The target is an SRPBCC domain-containing protein from Galactobacter valiniphilus.

Target sequence: MVSTATCPDQITLSVTLSSTPERVWHALTTGRARWWSNMRFEPHAGAVLHETWVDHAGVTHESSGTVTLADPDRRLGFDWIDDGWEAPLTVEFVLTPATHGTQLFLVESGFSALADGARLHGEHRDGWMEHLGRLERAAAAAA

Starting minibinder sequence: QQLSANEALLEVMIELLEIFLRNVARRHGDEEMSEEAIAELIEFMQMIMSVLEEQERDAEAAQQ

Predicted starting complex, target first:
Amino acid sequence: MVSTATCPDQITLSVTLSSTPERVWHALTTGRARWWSNMRFEPHAGAVLHETWVDHAGVTHESSGTVTLADPDRRLGFDWIDDGWEAPLTVEFVLTPATHGTQLFLVESGFSALADGARLHGEHRDGWMEHLGRLERAAAAAA
Amino acid sequence: QQLSANEALLEVMIELLEIFLRNVARRHGDEEMSEEAIAELIEFMQMIMSVLEEQERDAEAAQQ
Repeated sequence: MVSTATCPDQITLSVTLSSTPERVWHALTTGRARWWSNMRFEPHAGAVLHETWVDHAGVTHESSGTVTLADPDRRLGFDWIDDGWEAPLTVEFVLTPATHGTQLFLVESGFSALADGARLHGEHRDGWMEHLGRLERAAAAAA
Repeated sequence: QQLSANEALLEVMIELLEIFLRNVARRHGDEEMSEEAIAELIEFMQMIMSVLEEQERDAEAAQQ
């Protein structure tokens, strides 16, 4: 049995996409408005990142951060922080060619530094699974 | 093509392991990994092996 004193720190996910790494990269960056319209950043290291969302009470919330790595067709990295988080989370996408498309890997880390880290870990994992589904459809549609 | 696909995947597996371990180092510094971090590493390695097996299977099917 794993110790109950700590929360998970990282999310790791992988999906197989039918689109080429170039098309997936486009959907992650310049084509992102089609599927993740409230997330804004330019794809270069140092670029400022902003995401907005509106809760059930109609209150607008913002996440902010910085793009840490943008290696075209291969890797995209950023950090981000939302209101109430004690520290930023880091996100990295890694793309590699697969037999008929792209194998995409996602790593998000830093949840163990957050007071609400266990809840956020679960919510972010669910959210990433939804986002990756939208990415797949967006990359395929751009063909 | 089989050799090229395996080389690309191996490079990514190494890269992903570096990312994962860098994140562990940020959390623990010079201290030993917690039991939770060890469990996460095991799950990560299992995911990587599963992807490798799936890609090998897909590559074999594509050659049919």

All structures and outcomes here are computed rather than measured, with each mutation's effect inferred from a prediction of the interface.

## Design 1: E40I and M47A

Q: In the binder's second helix, Glu40 touches target Pro8 and Asp9 and hydrogen-bonds to the backbone of Asp9 and Gln10. Binder Met47 rests against target Thr12, Leu13 and Phe105. Would E40I and M47A together be worth keeping?

A: No, predicted binding declines sharply, and the start remains the running best. The binder cannot be placed reliably, so its contacts are unknown. Isoleucine has no hydrogen-bonding side chain and alanine has little reach, but neither mutation can be singled out.

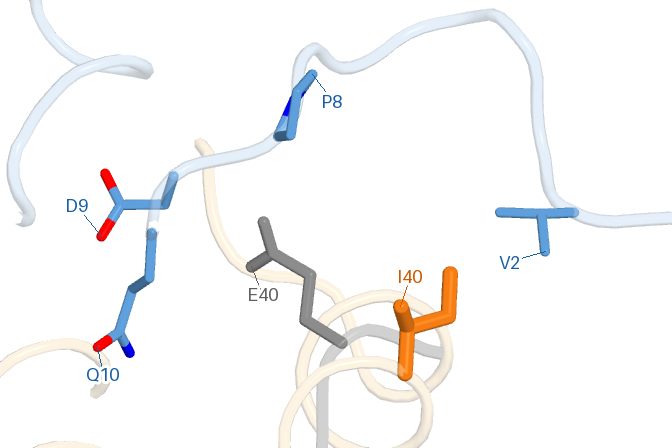
E40I, laid onto the earlier design's pose, with the old side chain gray, the new one orange and target Val2, Pro8, Asp9 and Gln10 blue. Here and below, any dashes link polar atoms that lie close in one sampled model; the text goes by what most predictions agree on, which may be fewer bonds.

## Design 2: V24Q

Q: Val24, in the binder's first helix, only grazes target Gln10. How does predicted affinity respond to V24Q?

A: It holds steady, and valine stays. Glutamine also just brushes Gln10, suggesting that this position is too peripheral for a polar side chain to matter.

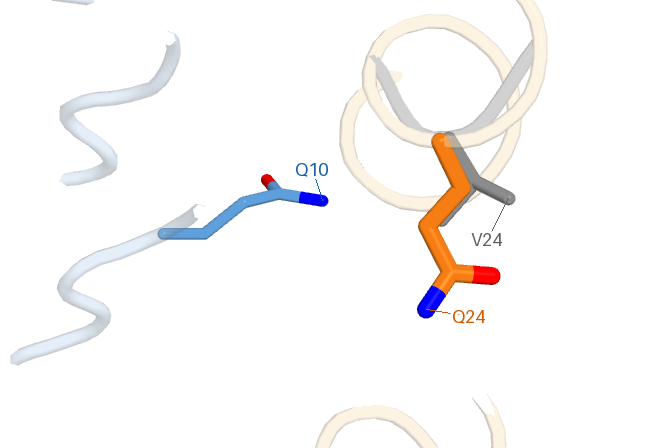
V24Q beside target Gln10.

## Design 3: F20I

Q: Binder Phe20, in the first helix, lies against target Gln10 and Thr12 and makes a backbone hydrogen bond with Gln10. Claim: the F20I variant binds better than the running best. Agree or disagree?

A: Disagree; it is predicted to bind worse and is dropped. Ile20 touches target Gln10 and Val107 but loses Thr12 and the hydrogen bond, while binder Asn23 lets go of Gln10. In this setting, the smaller side chain may unsettle the bonding around Gln10.

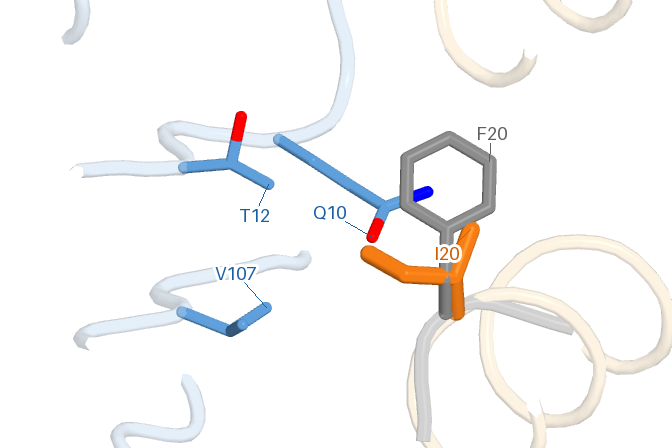
F20I with target Gln10, Thr12 and Val107.

## Design 4: V51E

Q: Binder Val51, in the second helix, sits against target Gln103 and Phe105. Good or bad for binding: V51E?

A: Very bad, by prediction, so valine stays. Glu51 leaves both partners for target Ser14, and binder Glu40 loses its bond to the target's Gln10 backbone. A charged group is costly to bury and probably suits the aromatic surface of Phe105 poorly.

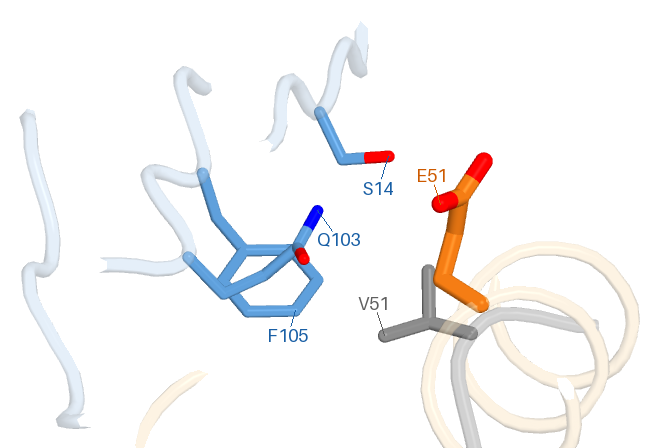
V51E with target Ser14, Gln103 and Phe105.

## Design 5: A5M and L9F

Q: Early in the binder's first helix, Ala5 has no lasting target contact and Leu9 leans on target Phe105. Is the variant with A5M and L9F an improvement over the running best?

A: Yes, a predicted improvement, and it becomes the running best. Met5 reaches target Ala98, Phe9 lies against target Thr96 and Gln103, and binder Asp58 now meets target Thr99 and His100. The larger side chains appear to extend the interface toward this loop, though their separate shares are unclear.

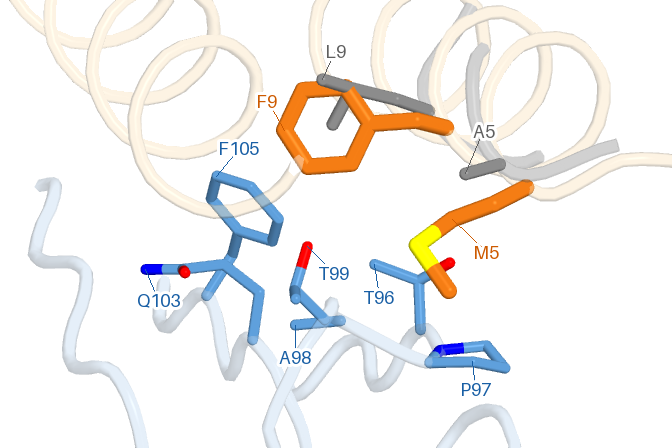
A5M and L9F with target Thr96, Pro97, Ala98, Thr99, Gln103 and Phe105.

## Design 6: E15Q

Q: Binder Glu15, in the first helix, forms salt bridges with target Arg74 and Arg75. After E15Q, does the binder attach better than before?

A: No, it is predicted to attach less well, and glutamate stays. Gln15 merely skims target Arg75 and Val94. Glutamine is similar in size but neutral, so the lost attraction to the arginines is the likely cause.

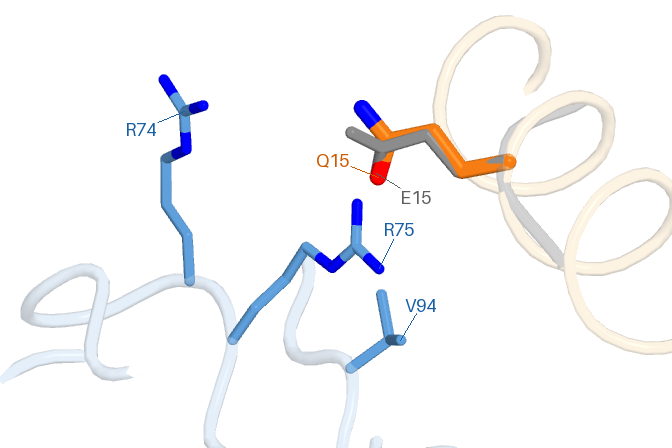
E15Q with target Arg74, Arg75 and Val94.

## Design 7: F9I

Q: Binder Phe9 covers target Thr96 and Gln103. If F9I were adopted, would it be worth keeping?

A: No, predicted binding declines, so phenylalanine stays. Ile9 keeps no regular contact with the target. It is just as nonpolar, so this position seems to need reach as well.

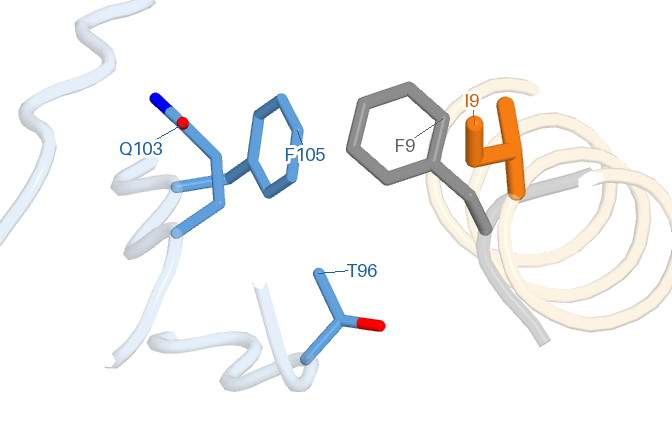
F9I with target Thr96, Gln103 and Phe105.

## Design 8: L16V

Q: Binder Leu16, midway along the first helix, presses against target Val94 and Phe105. What happens to predicted affinity with L16V?

A: It rises, giving a new running best. Val16 keeps both partners. Elsewhere, binder Glu15 settles against target Arg75 and binder Arg27 bonds to the target's Cys7 backbone, while binder Met47 leaves target Leu13 and Ser14. A smaller side chain may let the helix sit more comfortably, though the contacts give no clear explanation.

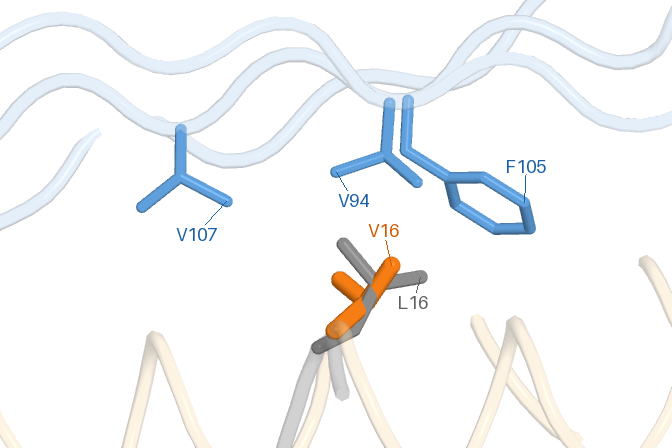
L16V with target Val94, Phe105 and Val107.

## Design 9: I48L

Q: Binder Ile48, in the second helix, is only just in reach of target Phe105. Claim: the I48L variant is a better binder than the running best. Agree or disagree?

A: Agree, it is predicted to bind better and becomes the running best. Leu48 makes firm contact with Phe105. Leucine branches farther from the backbone than isoleucine, which probably brings its bulk to the ring, and it also favors helices.

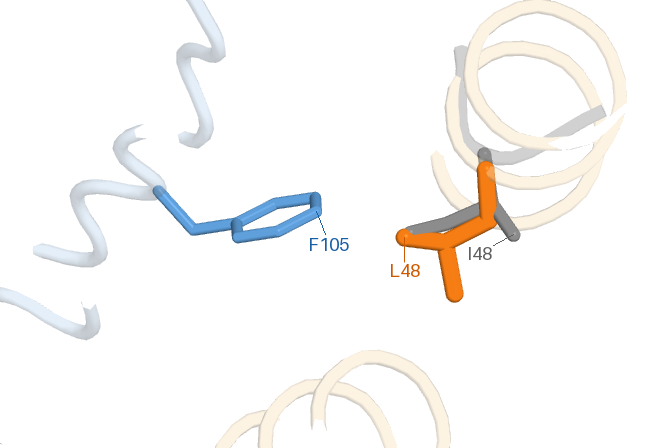
I48L beside target Phe105.

## Design 10: M47F

Q: Binder Met47 now rests on target Thr12. Good or bad for binding: M47F?

A: Bad, according to the prediction, and methionine stays. Phe47 spreads across target Ser3, Thr4, Ala5, Thr12, Leu13, Ser14 and Phe105. However, binder Met13 loses target Phe105, binder Glu36 loses target Thr6, and binder Glu40 loses its bond to the target's Asp9 backbone. The rigid ring may win its contacts by disturbing others.

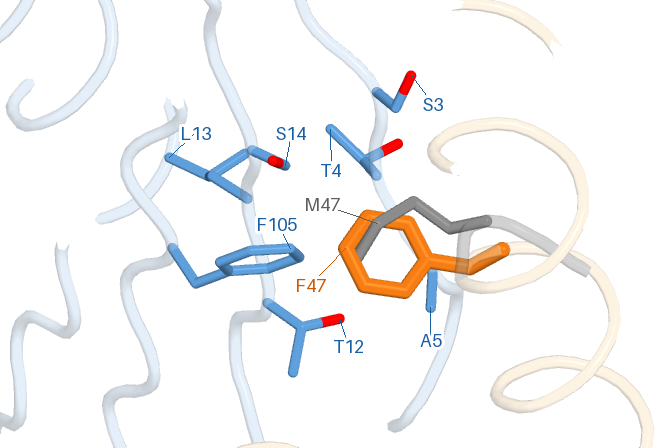
M47F with target Ser3, Thr4, Ala5, Thr12, Leu13, Ser14 and Phe105.

## Design 11: F20T

Q: Binder Phe20 still touches target Gln10 and Thr12, with its backbone bond to Gln10. Is the F20T variant an improvement over the running best?

A: No, it is predicted to be a large step backward and is discarded. Thr20 touches and hydrogen-bonds to Gln10 but loses Thr12, and binder Arg27 parts from target Ser112. Small, polar threonine probably supplies too little nonpolar surface here.

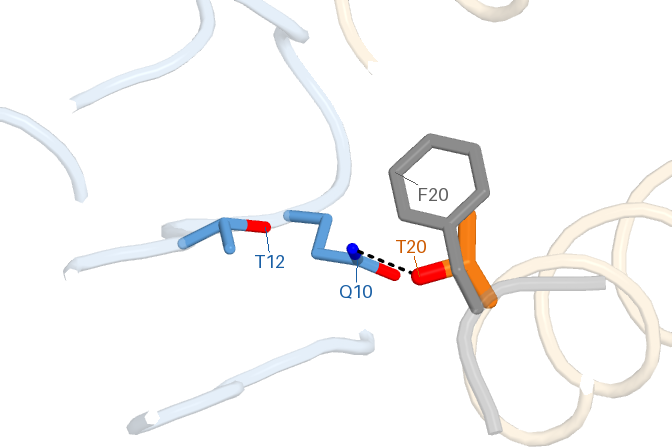
F20T with target Gln10 and Thr12.

## Design 12: R27A

Q: Binder Arg27, late in the first helix, touches target Asp9 and Ser112 and hydrogen-bonds to the latter. Does the binder attach better after R27A?

A: No, predicted attachment is about as before, and arginine stays. Ala27 still touches Asp9, and binder Asn23 gains a hydrogen bond to target Ser109. Either that compensates or the Ser112 bond contributes little.

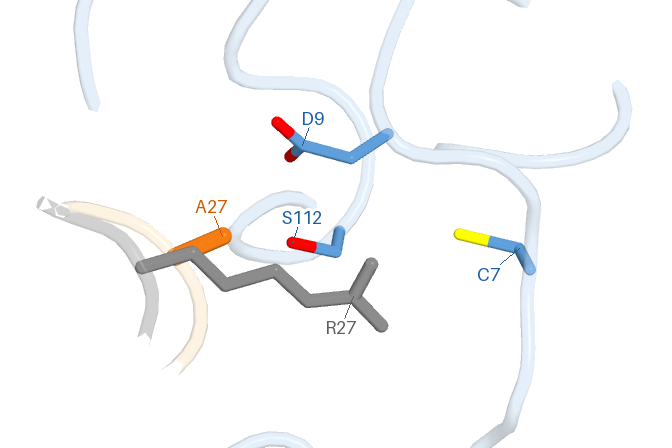
R27A with target Cys7, Asp9 and Ser112.

## Design 13: A8Q

Q: Binder Ala8, in the first helix, brushes target Thr96. Would A8Q be worth keeping for binding purposes?

A: Not especially; predicted binding barely changes, and alanine stays. Gln8 only grazes target Thr96 and Pro97, so its extra length seems to find nothing to hold.

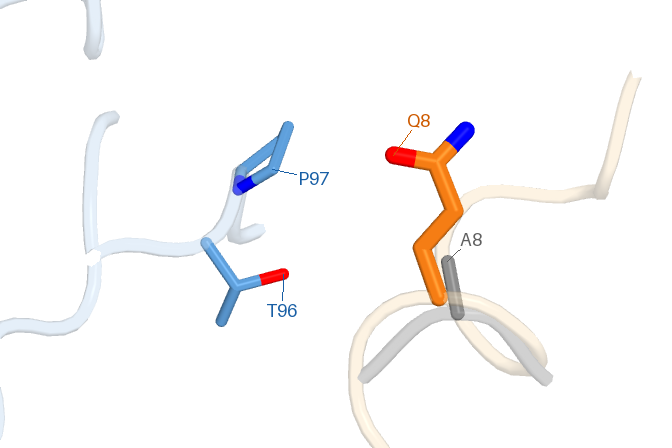
A8Q with target Thr96 and Pro97.

## Design 14: F20I

Q: The running best now carries A5M, L9F, L16V and I48L, with binder Phe20 against target Gln10 and Thr12. How does predicted affinity change with F20I in this setting?

A: It holds steady, and phenylalanine stays. Ile20 shifts to target Val107 but this time keeps the backbone bond to Gln10, which binder Phe44 now touches too. Preserving the contacts around Gln10 may be why a mutation that was costly earlier is tolerated here.

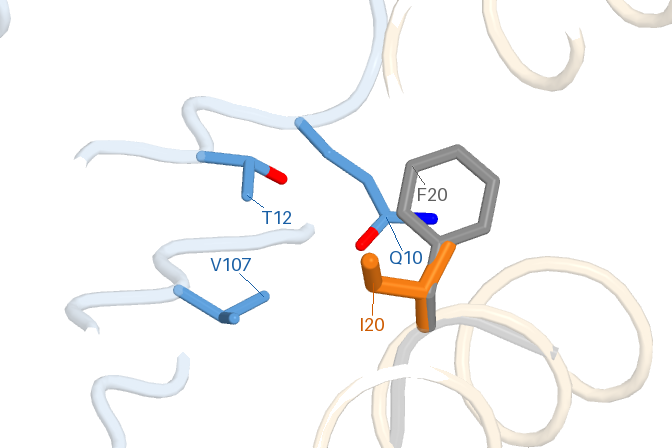
F20I with target Gln10, Thr12 and Val107.

## Design 15: M5Q and N23D

Q: In the binder's first helix, Met5 touches target Ala98, while Asn23 lies against target Gln10 and Ser109 and hydrogen-bonds to Gln10. Claim: M5Q with N23D makes a better binder. Agree or disagree?

A: Disagree; it is predicted to bind far worse, and neither is kept. Gln5 only skims target Pro97, Ala98 and Thr99. Asp23 retains asparagine's contacts but puts a negative charge near target Asp9, and binder Phe20 loses its backbone bond to Gln10. Repulsion, weaker contact at the loop or both could be responsible.

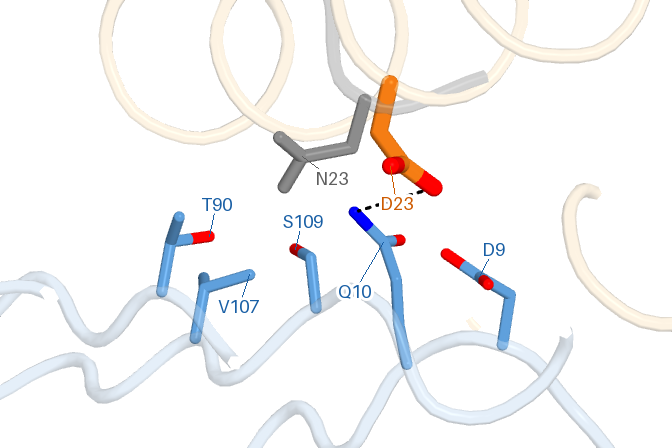
N23D with target Asp9, Gln10, Thr90, Val107 and Ser109.

## Design 16: E40R

Q: Binder Glu40 touches target Pro8 and hydrogen-bonds to the backbone of target Asp9 and Gln10. Good or bad for binding: E40R?

A: The prediction is very bad, so glutamate stays. Arg40 lies against target Cys7 and Pro8 without those bonds. Binder Glu36, Met47 and Gln55 lose target Thr6, Thr12 and Ala98, respectively. A long, positive side chain may fit this loop poorly and displace the second helix.

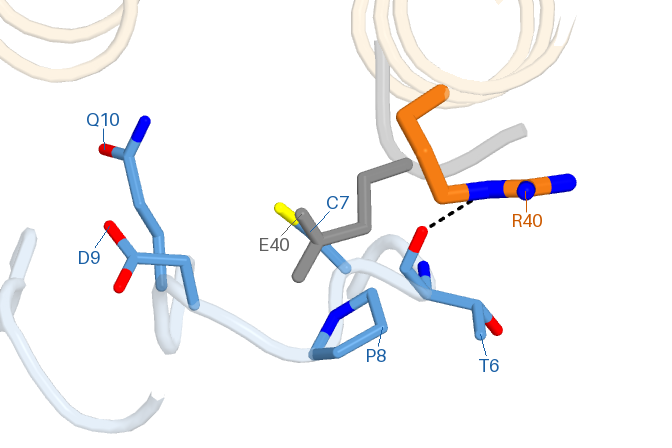
E40R with target Thr6, Cys7, Pro8, Asp9 and Gln10.

## Design 17: E15D

Q: Binder Glu15 pairs with target Arg74 and Arg75 and lies along the latter. Is the E15D variant an improvement over the running best?

A: No, it is predicted to be on par, and glutamate stays. The shorter Asp15 keeps only the salt bridge to Arg74. Set beside E15Q, this suggests that charge matters more than length.

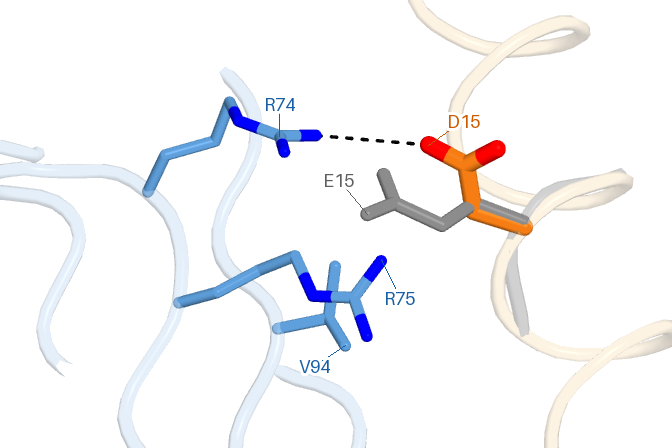
E15D with target Arg74, Arg75 and Val94.

## Design 18: E40N

Q: Binder Glu40 still sits by target Pro8, bonded to the backbone of Asp9 and Gln10. After E40N, does the binder attach better?

A: No, it is expected to attach about as before, and glutamate stays. Asn40 touches target Cys7 and gives up those bonds, while binder Glu43 meets target Ala5 and bonds to the Thr6 backbone. The original bonds therefore seem replaceable, and arginine's penalty may owe more to its size or charge.

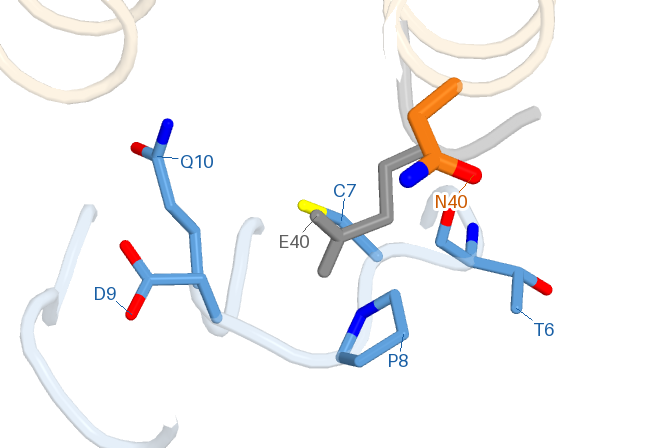
E40N with target Thr6, Cys7, Pro8, Asp9 and Gln10.

## What the predictions favor

The overall best is design 9, carrying A5M, L9F, L16V and I48L. Its modelled interface is confident, and it is predicted to bind far better than the start.

Final sequence: QQLSMNEAFLEVMIEVLEIFLRNVARRHGDEEMSEEAIAELIEFMQMLMSVLEEQERDAEAAQQ

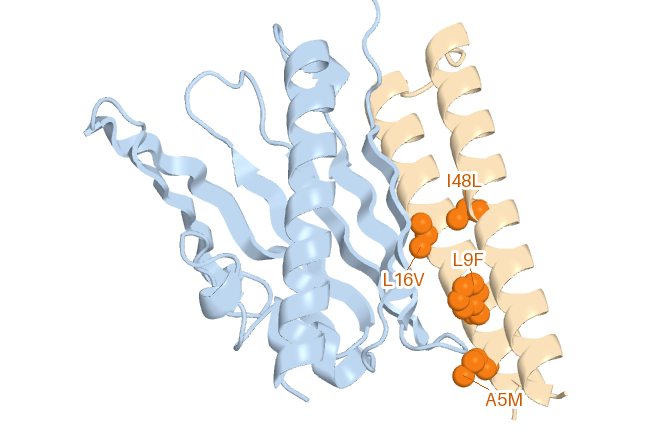
The whole final complex, with the target pale blue, the binder pale orange and side chains that differ from the start as orange spheres.

The predictions favor well-fitted nonpolar side chains over the target's strands around Val94, Thr96 and Phe105. Binder Val12, Met13, Val16, Leu48 and Val51 cover this surface, with valine preferred to leucine at 16 and leucine to isoleucine at 48. Phe9 extends the cover to target Gln103, and Met5 reaches target Ala98, although the value of Met5 alone is untested.

Around this core, they favor a negative charge at binder position 15, facing target Arg74 and Arg75, and a sizeable nonpolar residue at 20, beside target Gln10. Position 40 accepts glutamate or asparagine, and positions 8, 24 and 27 tolerate the substitutions tried.

On the binder, the predictions argue against glutamate at 51, arginine at 40, threonine at 20, isoleucine at 9 and the loss of charge at 15. Aspartate at 23, near target Asp9, is suspect but was never tried alone. They also disfavor phenylalanine at 47, where touching more of the target comes with weaker predicted binding.